The target was methylglyoxal synthase from *Clostridium acetobutylicum*.

Target sequence: MNSKKKIALVAHDNRKKALISWCEANSEVLSNHSLCGTGTTAKLIKEATGLEVFPYKSGPMGGDQQIGAAIVNEDIDFMIFFWDPLTAQPHDPDVKALLRISVLYDIPIAMNESTAEFLIKSPIMKEQHERHIIDYYQKIRKDNF

Starting minibinder sequence: QEYESFDDYSKTILIILYGKKKKAEREANGEKPPDGFPNYLSEEDSKRMSDPKKAMELLRELQ

Backbone model:
Amino acid sequence: MNSKKKIALVAHDNRKKALISWCEANSEVLSNHSLCGTGTTAKLIKEATGLEVFPYKSGPMGGDQQIGAAIVNEDIDFMIFFWDPLTAQPHDPDVKALLRISVLYDIPIAMNESTAEFLIKSPIMKEQHERHIIDYYQKIRKDNF
Amino acid sequence: QEYESFDDYSKTILIILYGKKKKAEREANGEKPPDGFPNYLSEEDSKRMSDPKKAMELLRELQ
Repeated sequence: MNSKKKIALVAHDNRKKALISWCEANSEVLSNHSLCGTGTTAKLIKEATGLEVFPYKSGPMGGDQQIGAAIVNEDIDFMIFFWDPLTAQPHDPDVKALLRISVLYDIPIAMNESTAEFLIKSPIMKEQHERHIIDYYQKIRKDNF
Repeated sequence: QEYESFDDYSKTILIILYGKKKKAEREANGEKPPDGFPNYLSEEDSKRMSDPKKAMELLRELQ
């Protein structure tokens, strides 16, 4: 990943306030990077902070799948994903698929405020960082076809 | 319940394979990567991936 990061910002409904507050607290650092999110979250962050956030679709509309495809194609460098562990979501399989993809493509992922704080304060935020990705494409095809 | 488990694993596989296919198709058509955040999956793609029967058909088409 380049020194200027491409960051995905995603939150479940009950976690959006926490994500927005985190973005407000870190808006200066975030302004040096490229940001995307799901449609509602991207809008709320822009309204609260003035940051430019590219809007994928909302989670229910397939925004998590769109973000997943962007990770797979190396268009997202790391993700802040504040999900709600106390509310069952109709699209919970999409959430877990997104986590599996993040592991396979070696992107940092923060699912809470503490981990997001560790990430945003890392010296790596200003550095080029090489990810260790093994091309599993042929193995995936063999194991599933 | 897990009976409706067109599951996170199958969705993972589908997103990986279809996302790579869509990028390869754009490159084969001479499309340059856009600046910013490309969107490889249409709303229709997402609907197909969310329906277990259609998603399994799509996985088989990606062989």

All structures were predicted, and each effect came from comparing computed interfaces, not from measurement.

The first mutant carried the binder replacements Asp7→Phe, Lys11→Ala and Gln63→Asp. In the starting design, Asp7 grazed target Pro93, Lys11 lay against target Ala97 and formed a salt bridge with Asp94, and Gln63 contacted target Arg141 and Phe145. Predicted binding weakened, so the starting design remained the parent, the best design so far. Phe7 rested on target Pro93 and Asp63 added a salt bridge to target Arg141, but Ala11 scarcely reached the target. Shortening residue 11 may have outweighed these gains, although its effect was not isolated.

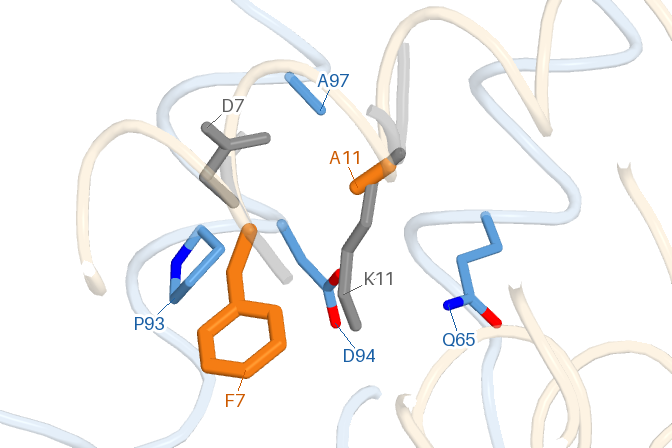
Lys11→Ala and Asp7→Phe near target Pro93, Asp94 and Ala97, with old side chains gray, new ones orange and target residues blue. These views use one predicted model apiece and draw its polar contacts as dashes; the discussion ignores those that don't recur across predictions.

Asn39→Val altered a binder loop residue that touched target Tyr56 and hydrogen-bonded to Gln66. The computed verdict was improved binding, and this mutant became the parent. Val39 gave up the hydrogen bond and settled against target Phe54 and Tyr56. A small hydrophobic side chain probably suited these aromatic rings better than an amide, which must shed bound water to pack closely.

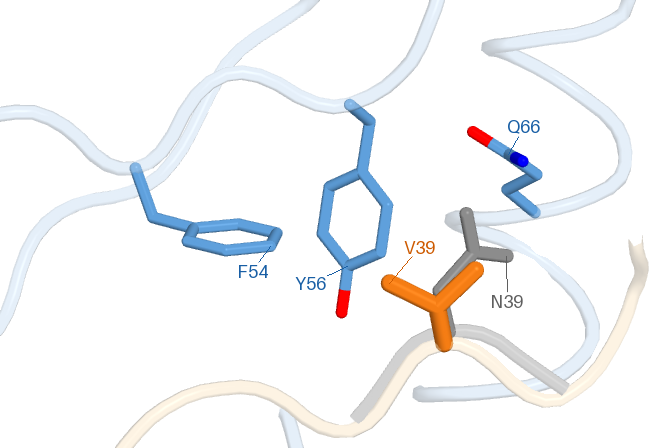
Asn39→Val beside target Phe54, Tyr56 and Gln66.

The next mutant combined Asp8→Trp and Leu17→Val in binder helix 1 with Ser50→Gln in helix 2. Asp8 had touched target Pro93 and Lys96 and formed a salt bridge with Arg100, Leu17 had met target Tyr137, Ile140 and Phe145, and Ser50 had hydrogen-bonded to target Gln65. Taken as a whole, the mutant was expected to bind less tightly than the parent and was dropped. Trp8 lay against target Lys96 and Arg100 without offsetting their charge, Val17 reached only target Tyr137, and Gln50 bonded instead to the backbone of target Pro60. Both the missing salt bridge and the thinner packing at position 17 were plausible causes.

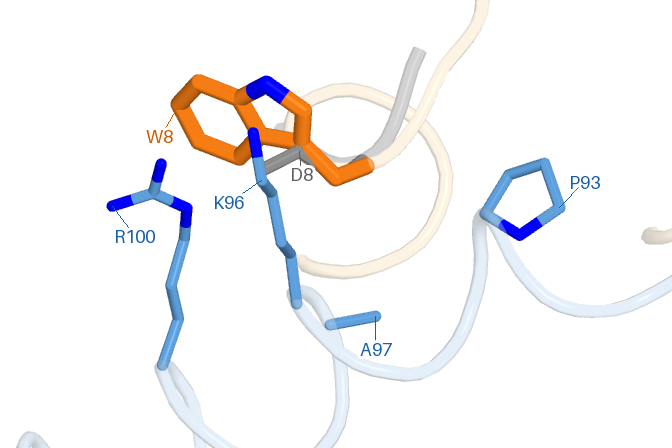
Asp8→Trp with target Pro93, Lys96, Ala97 and Arg100.

Ile13→Gln and Ile16→Met changed two helix 1 residues that both touched target Ile140, with Ile16 also meeting target Val72 and Tyr105. Modelled binding after these replacements was on par with that of the parent, which was retained. Gln13 still contacted target Ile140, and Met16 extended to target Leu104. The long, flexible side chains apparently preserved enough of the original packing.

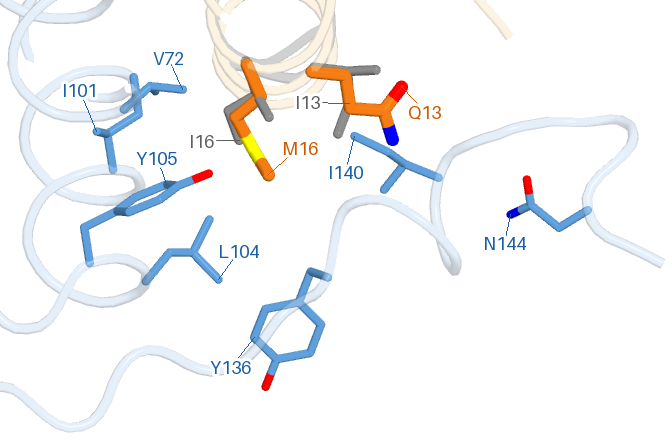
Ile16→Met and Ile13→Gln among target Val72, Leu104, Tyr105 and Ile140.

Ile16→Met was then made alone, at the site facing target Val72, Tyr105 and Ile140. This mutant represented no predicted change from the parent and was not kept. Methionine again added target Leu104 to the existing contacts, suggesting that extra reach into this hydrophobic patch brought little net benefit.

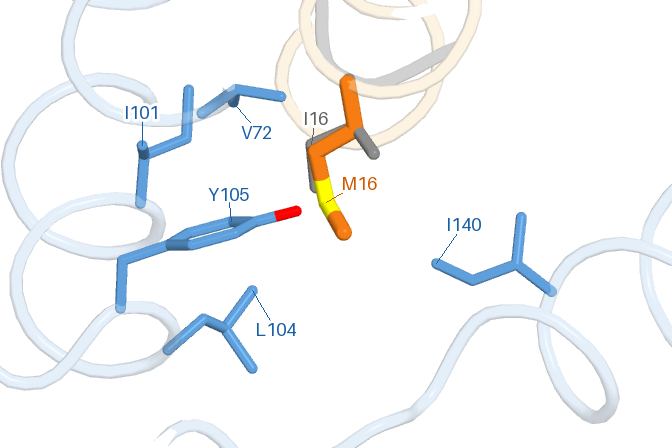
Ile16→Met with target Val72, Ile101, Leu104, Tyr105 and Ile140.

Asp8→Tyr and Tyr9→His replaced neighbours in helix 1 that both engaged target Arg100, the first through a salt bridge and the second through packing. For this pair, predicted binding was lower, and the parent stood. Tyr8 leaned on target Arg100 but left Pro93 and Lys96, while His9 hydrogen-bonded to target Asn144. As with tryptophan, removing the negative charge beside two basic target residues may have been costly, though neither replacement at position 8 was tested alone.

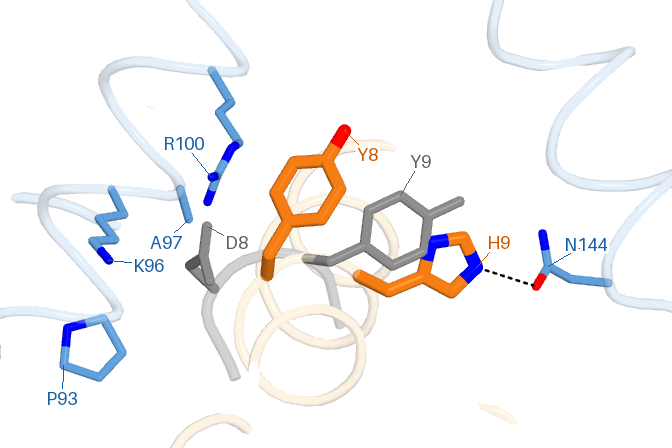
Asp8→Tyr and Tyr9→His near target Pro93, Lys96, Arg100 and Asn144.

Asp35→Asn neutralized a binder loop residue with no persistent target contact. Binding was predicted to be unchanged, and the replacement was not adopted. Asn35 likewise found no lasting partner, so the charge at this position probably mattered little.

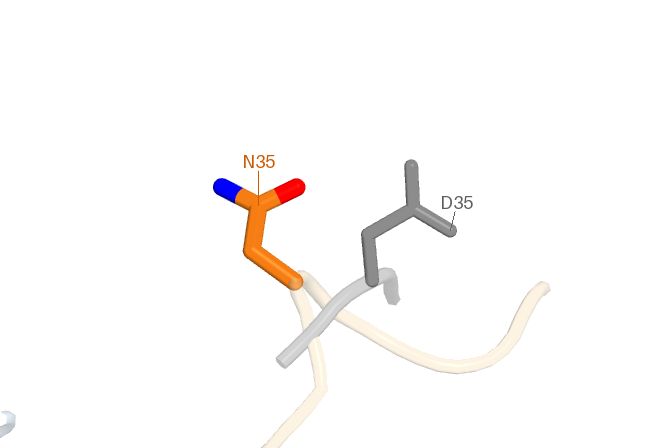
Asp35→Asn, with no target residue near enough to be shown.

Ser50→Ala removed the helix 2 hydroxyl that hydrogen-bonded to target Gln65. The verdict on modelled binding was steady, and serine was kept. Ala50 only brushed that glutamine, suggesting that the hydrogen bond contributed little, as is common when water can take the place of either partner.

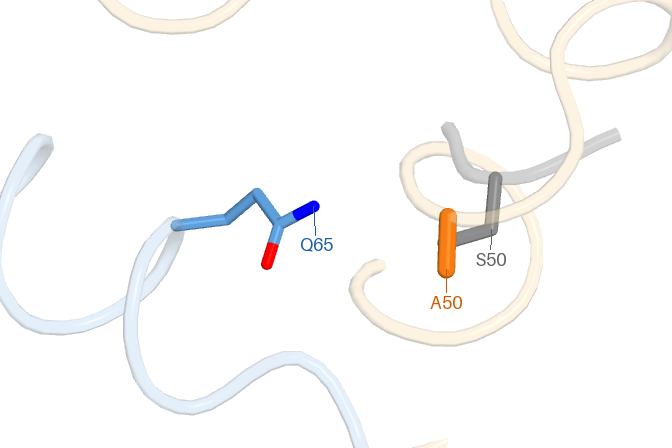
Ser50→Ala next to target Gln65.

Lys11→Leu, Ile16→Met and Gly19→Ala were introduced together in helix 1. Lys11 had paired with target Asp94, Ile16 had occupied the patch around target Val72, and Gly19 had offered only a backbone hydrogen bond to target Asn73. Taken together, they were predicted to give tighter binding than the parent, and all three were carried forward. Leu11 lost the salt bridge but, unlike the earlier alanine, stayed against target Asp94 and Ala97. Met16 reached target Leu104, and Ala19 kept the backbone bond while adding contacts with target Ala69 and Val72. Because Met16 alone had been neutral, the gain probably involved Leu11, the added methyl group of Ala19, or both.

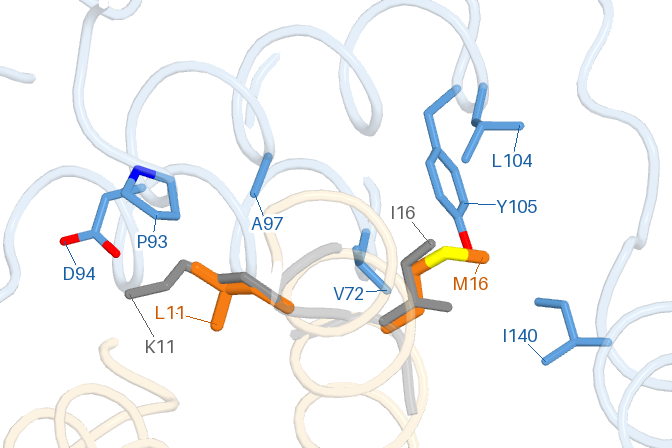
Ile16→Met and Lys11→Leu with target Val72, Asp94, Ala97, Leu104 and Tyr105.

Another mutant joined Tyr9→Phe and Met16→Ile with Val39→Asp. In the parent, Tyr9 rested on target Arg100, Met16 on the patch that included target Leu104, and Val39 on target Phe54 and Tyr56. Computed binding after these replacements was worse than that of the parent, and none was kept. Phe9 retained target Arg100 and added Phe145, Ile16 lost target Leu104, and Asp39 exchanged both aromatic contacts for a hydrogen bond to target Gln66. Position 39 was the likeliest cause, since aspartate restored a polar arrangement like that of the less favored asparagine.

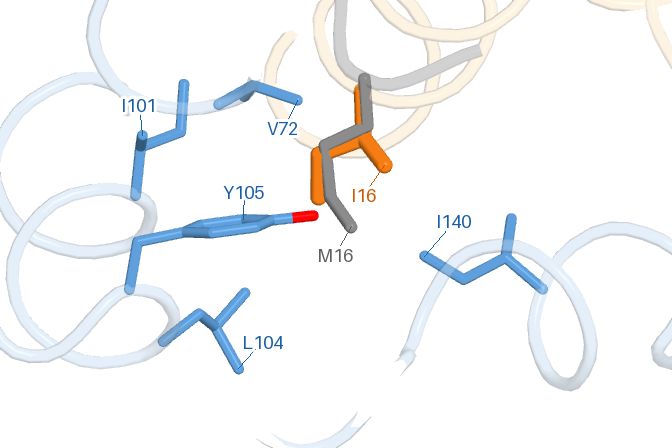
Met16→Ile among target Val72, Ile101, Leu104, Tyr105 and Ile140.

Tyr9→Trp was next combined with the loop replacements Phe37→Ile and Val39→Pro. Tyr9 and Val39 had the contacts just described, while Phe37 sat in a pocket formed by target Lys6, Ser34, Leu35, Cys36, Phe54, Tyr56 and Ile76. The mutant marked a large predicted regression from the parent and was discarded. Trp9 and Pro39 kept their predecessors' partners, but Ile37 touched only target Cys36, Tyr56 and Asp75. The shorter, branched side chain probably left much of the pocket empty, although proline may also have strained the loop.

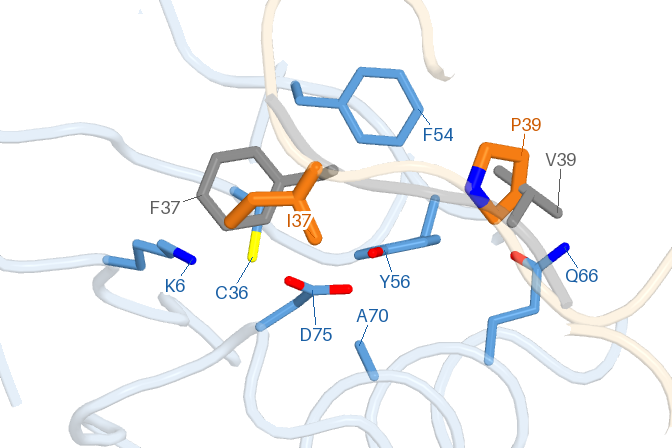
Phe37→Ile and Val39→Pro near target Lys6, Cys36, Phe54, Tyr56 and Asp75.

Met16→Ala was paired with Ser46→Val in helix 2. Met16 had spanned target Val72, Leu104, Tyr105 and Ile140, and Ser46 had hydrogen-bonded to target Gln65. For this mutant, predicted binding was slightly higher, and it became the parent. Ala16 contacted target Val72 and Tyr136, while Val46 lay against target Gly62. The contacts did not clearly explain the small gain, but the result suggested that position 16 did not require bulk.

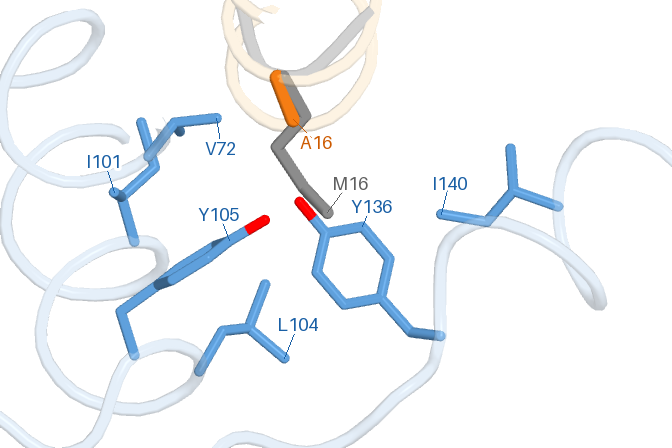
Met16→Ala with target Val72, Leu104, Tyr105, Tyr136 and Ile140.

Thr12→Asp and Phe37→Met changed, respectively, a helix 1 residue touching target Arg100 and the loop residue in the pocket. Modelled binding weakened relative to the parent, which was retained. Asp12 formed a salt bridge with target Arg100, but binder Asp8 lost its own, so one ion pair merely replaced another. Met37 kept target Cys36, Phe54 and Tyr56 and gained Asp75, but lost Lys6, Ser34, Leu35 and Ile76. Incomplete filling of the pocket was again a likely contributor.

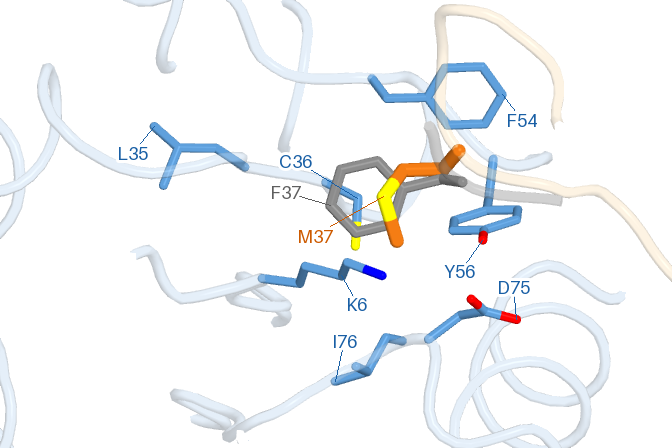
Phe37→Met among target Lys6, Leu35, Cys36, Phe54, Tyr56 and Ile76.

Ile13→Met, Phe37→Tyr and Leu58→Ile were made together. Ile13 had touched target Ile140, Phe37 had filled the pocket, and Leu58 in helix 3 had no stable target contact. The predicted verdict was slightly worsened binding, and the parent stayed. Met13 added target Phe145, and Ile58 remained without a partner. Tyr37 kept most pocket contacts, though not target Ile76, and hydrogen-bonded to target Ser34 and Leu35. Keeping the ring may have limited the loss, while the new bonds perhaps failed to repay the cost of burying a hydroxyl. The three effects were not separated.

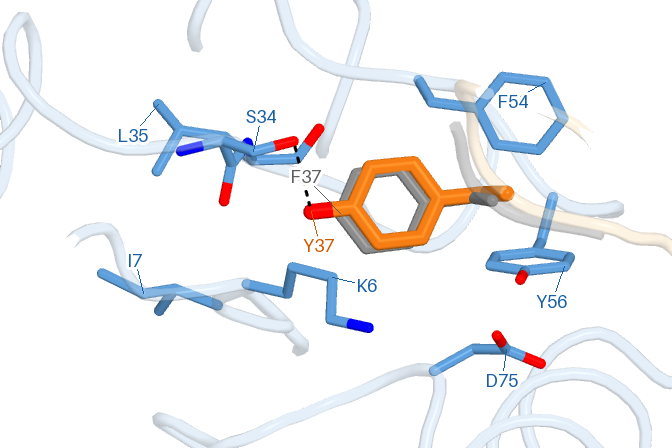
Phe37→Tyr with target Lys6, Ser34, Leu35, Phe54 and Tyr56.

The best design overall differed from the start by Lys11→Leu, Ile16→Ala, Gly19→Ala, Asn39→Val and Ser46→Val. It was predicted to bind far better than the starting design, and its interface was modelled with confidence.

Final sequence: QEYESFDDYSLTILIALYAKKKKAEREANGEKPPDGFPVYLSEEDVKRMSDPKKAMELLRELQ

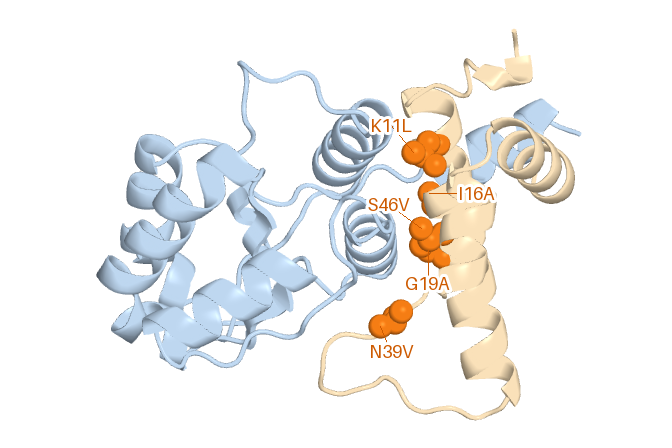
The final complex, with the target pale blue, the binder pale orange and side chains that differ from the start as orange spheres.

The predictions favored a binder that engaged this target through helix 1 and the loop at positions 37 to 41. In the loop, they favored phenylalanine at 37 to fill the pocket and a small hydrophobic residue such as valine at 39, against target Phe54 and Tyr56. Binder Pro38, Tyr40 and Leu41 supplied further packing and hydrogen bonds but were never varied. Along helix 1, the preferred pattern was aspartate at 8 to pair with target Arg100, leucine at 11 to cover target Ala97, and alanine at 19 beside target Ala69 and Val72, although these preferences were inferred from combined replacements. Position 16 accepted nonpolar side chains of several sizes, and the hydrogen bonds from 46 and 50 each appeared dispensable. The changes that the predictions tended to disfavor were a nonaromatic residue at 37, a polar residue at 39, a bulky neutral residue at 8 and, more tentatively, shortened side chains at 11 or 17.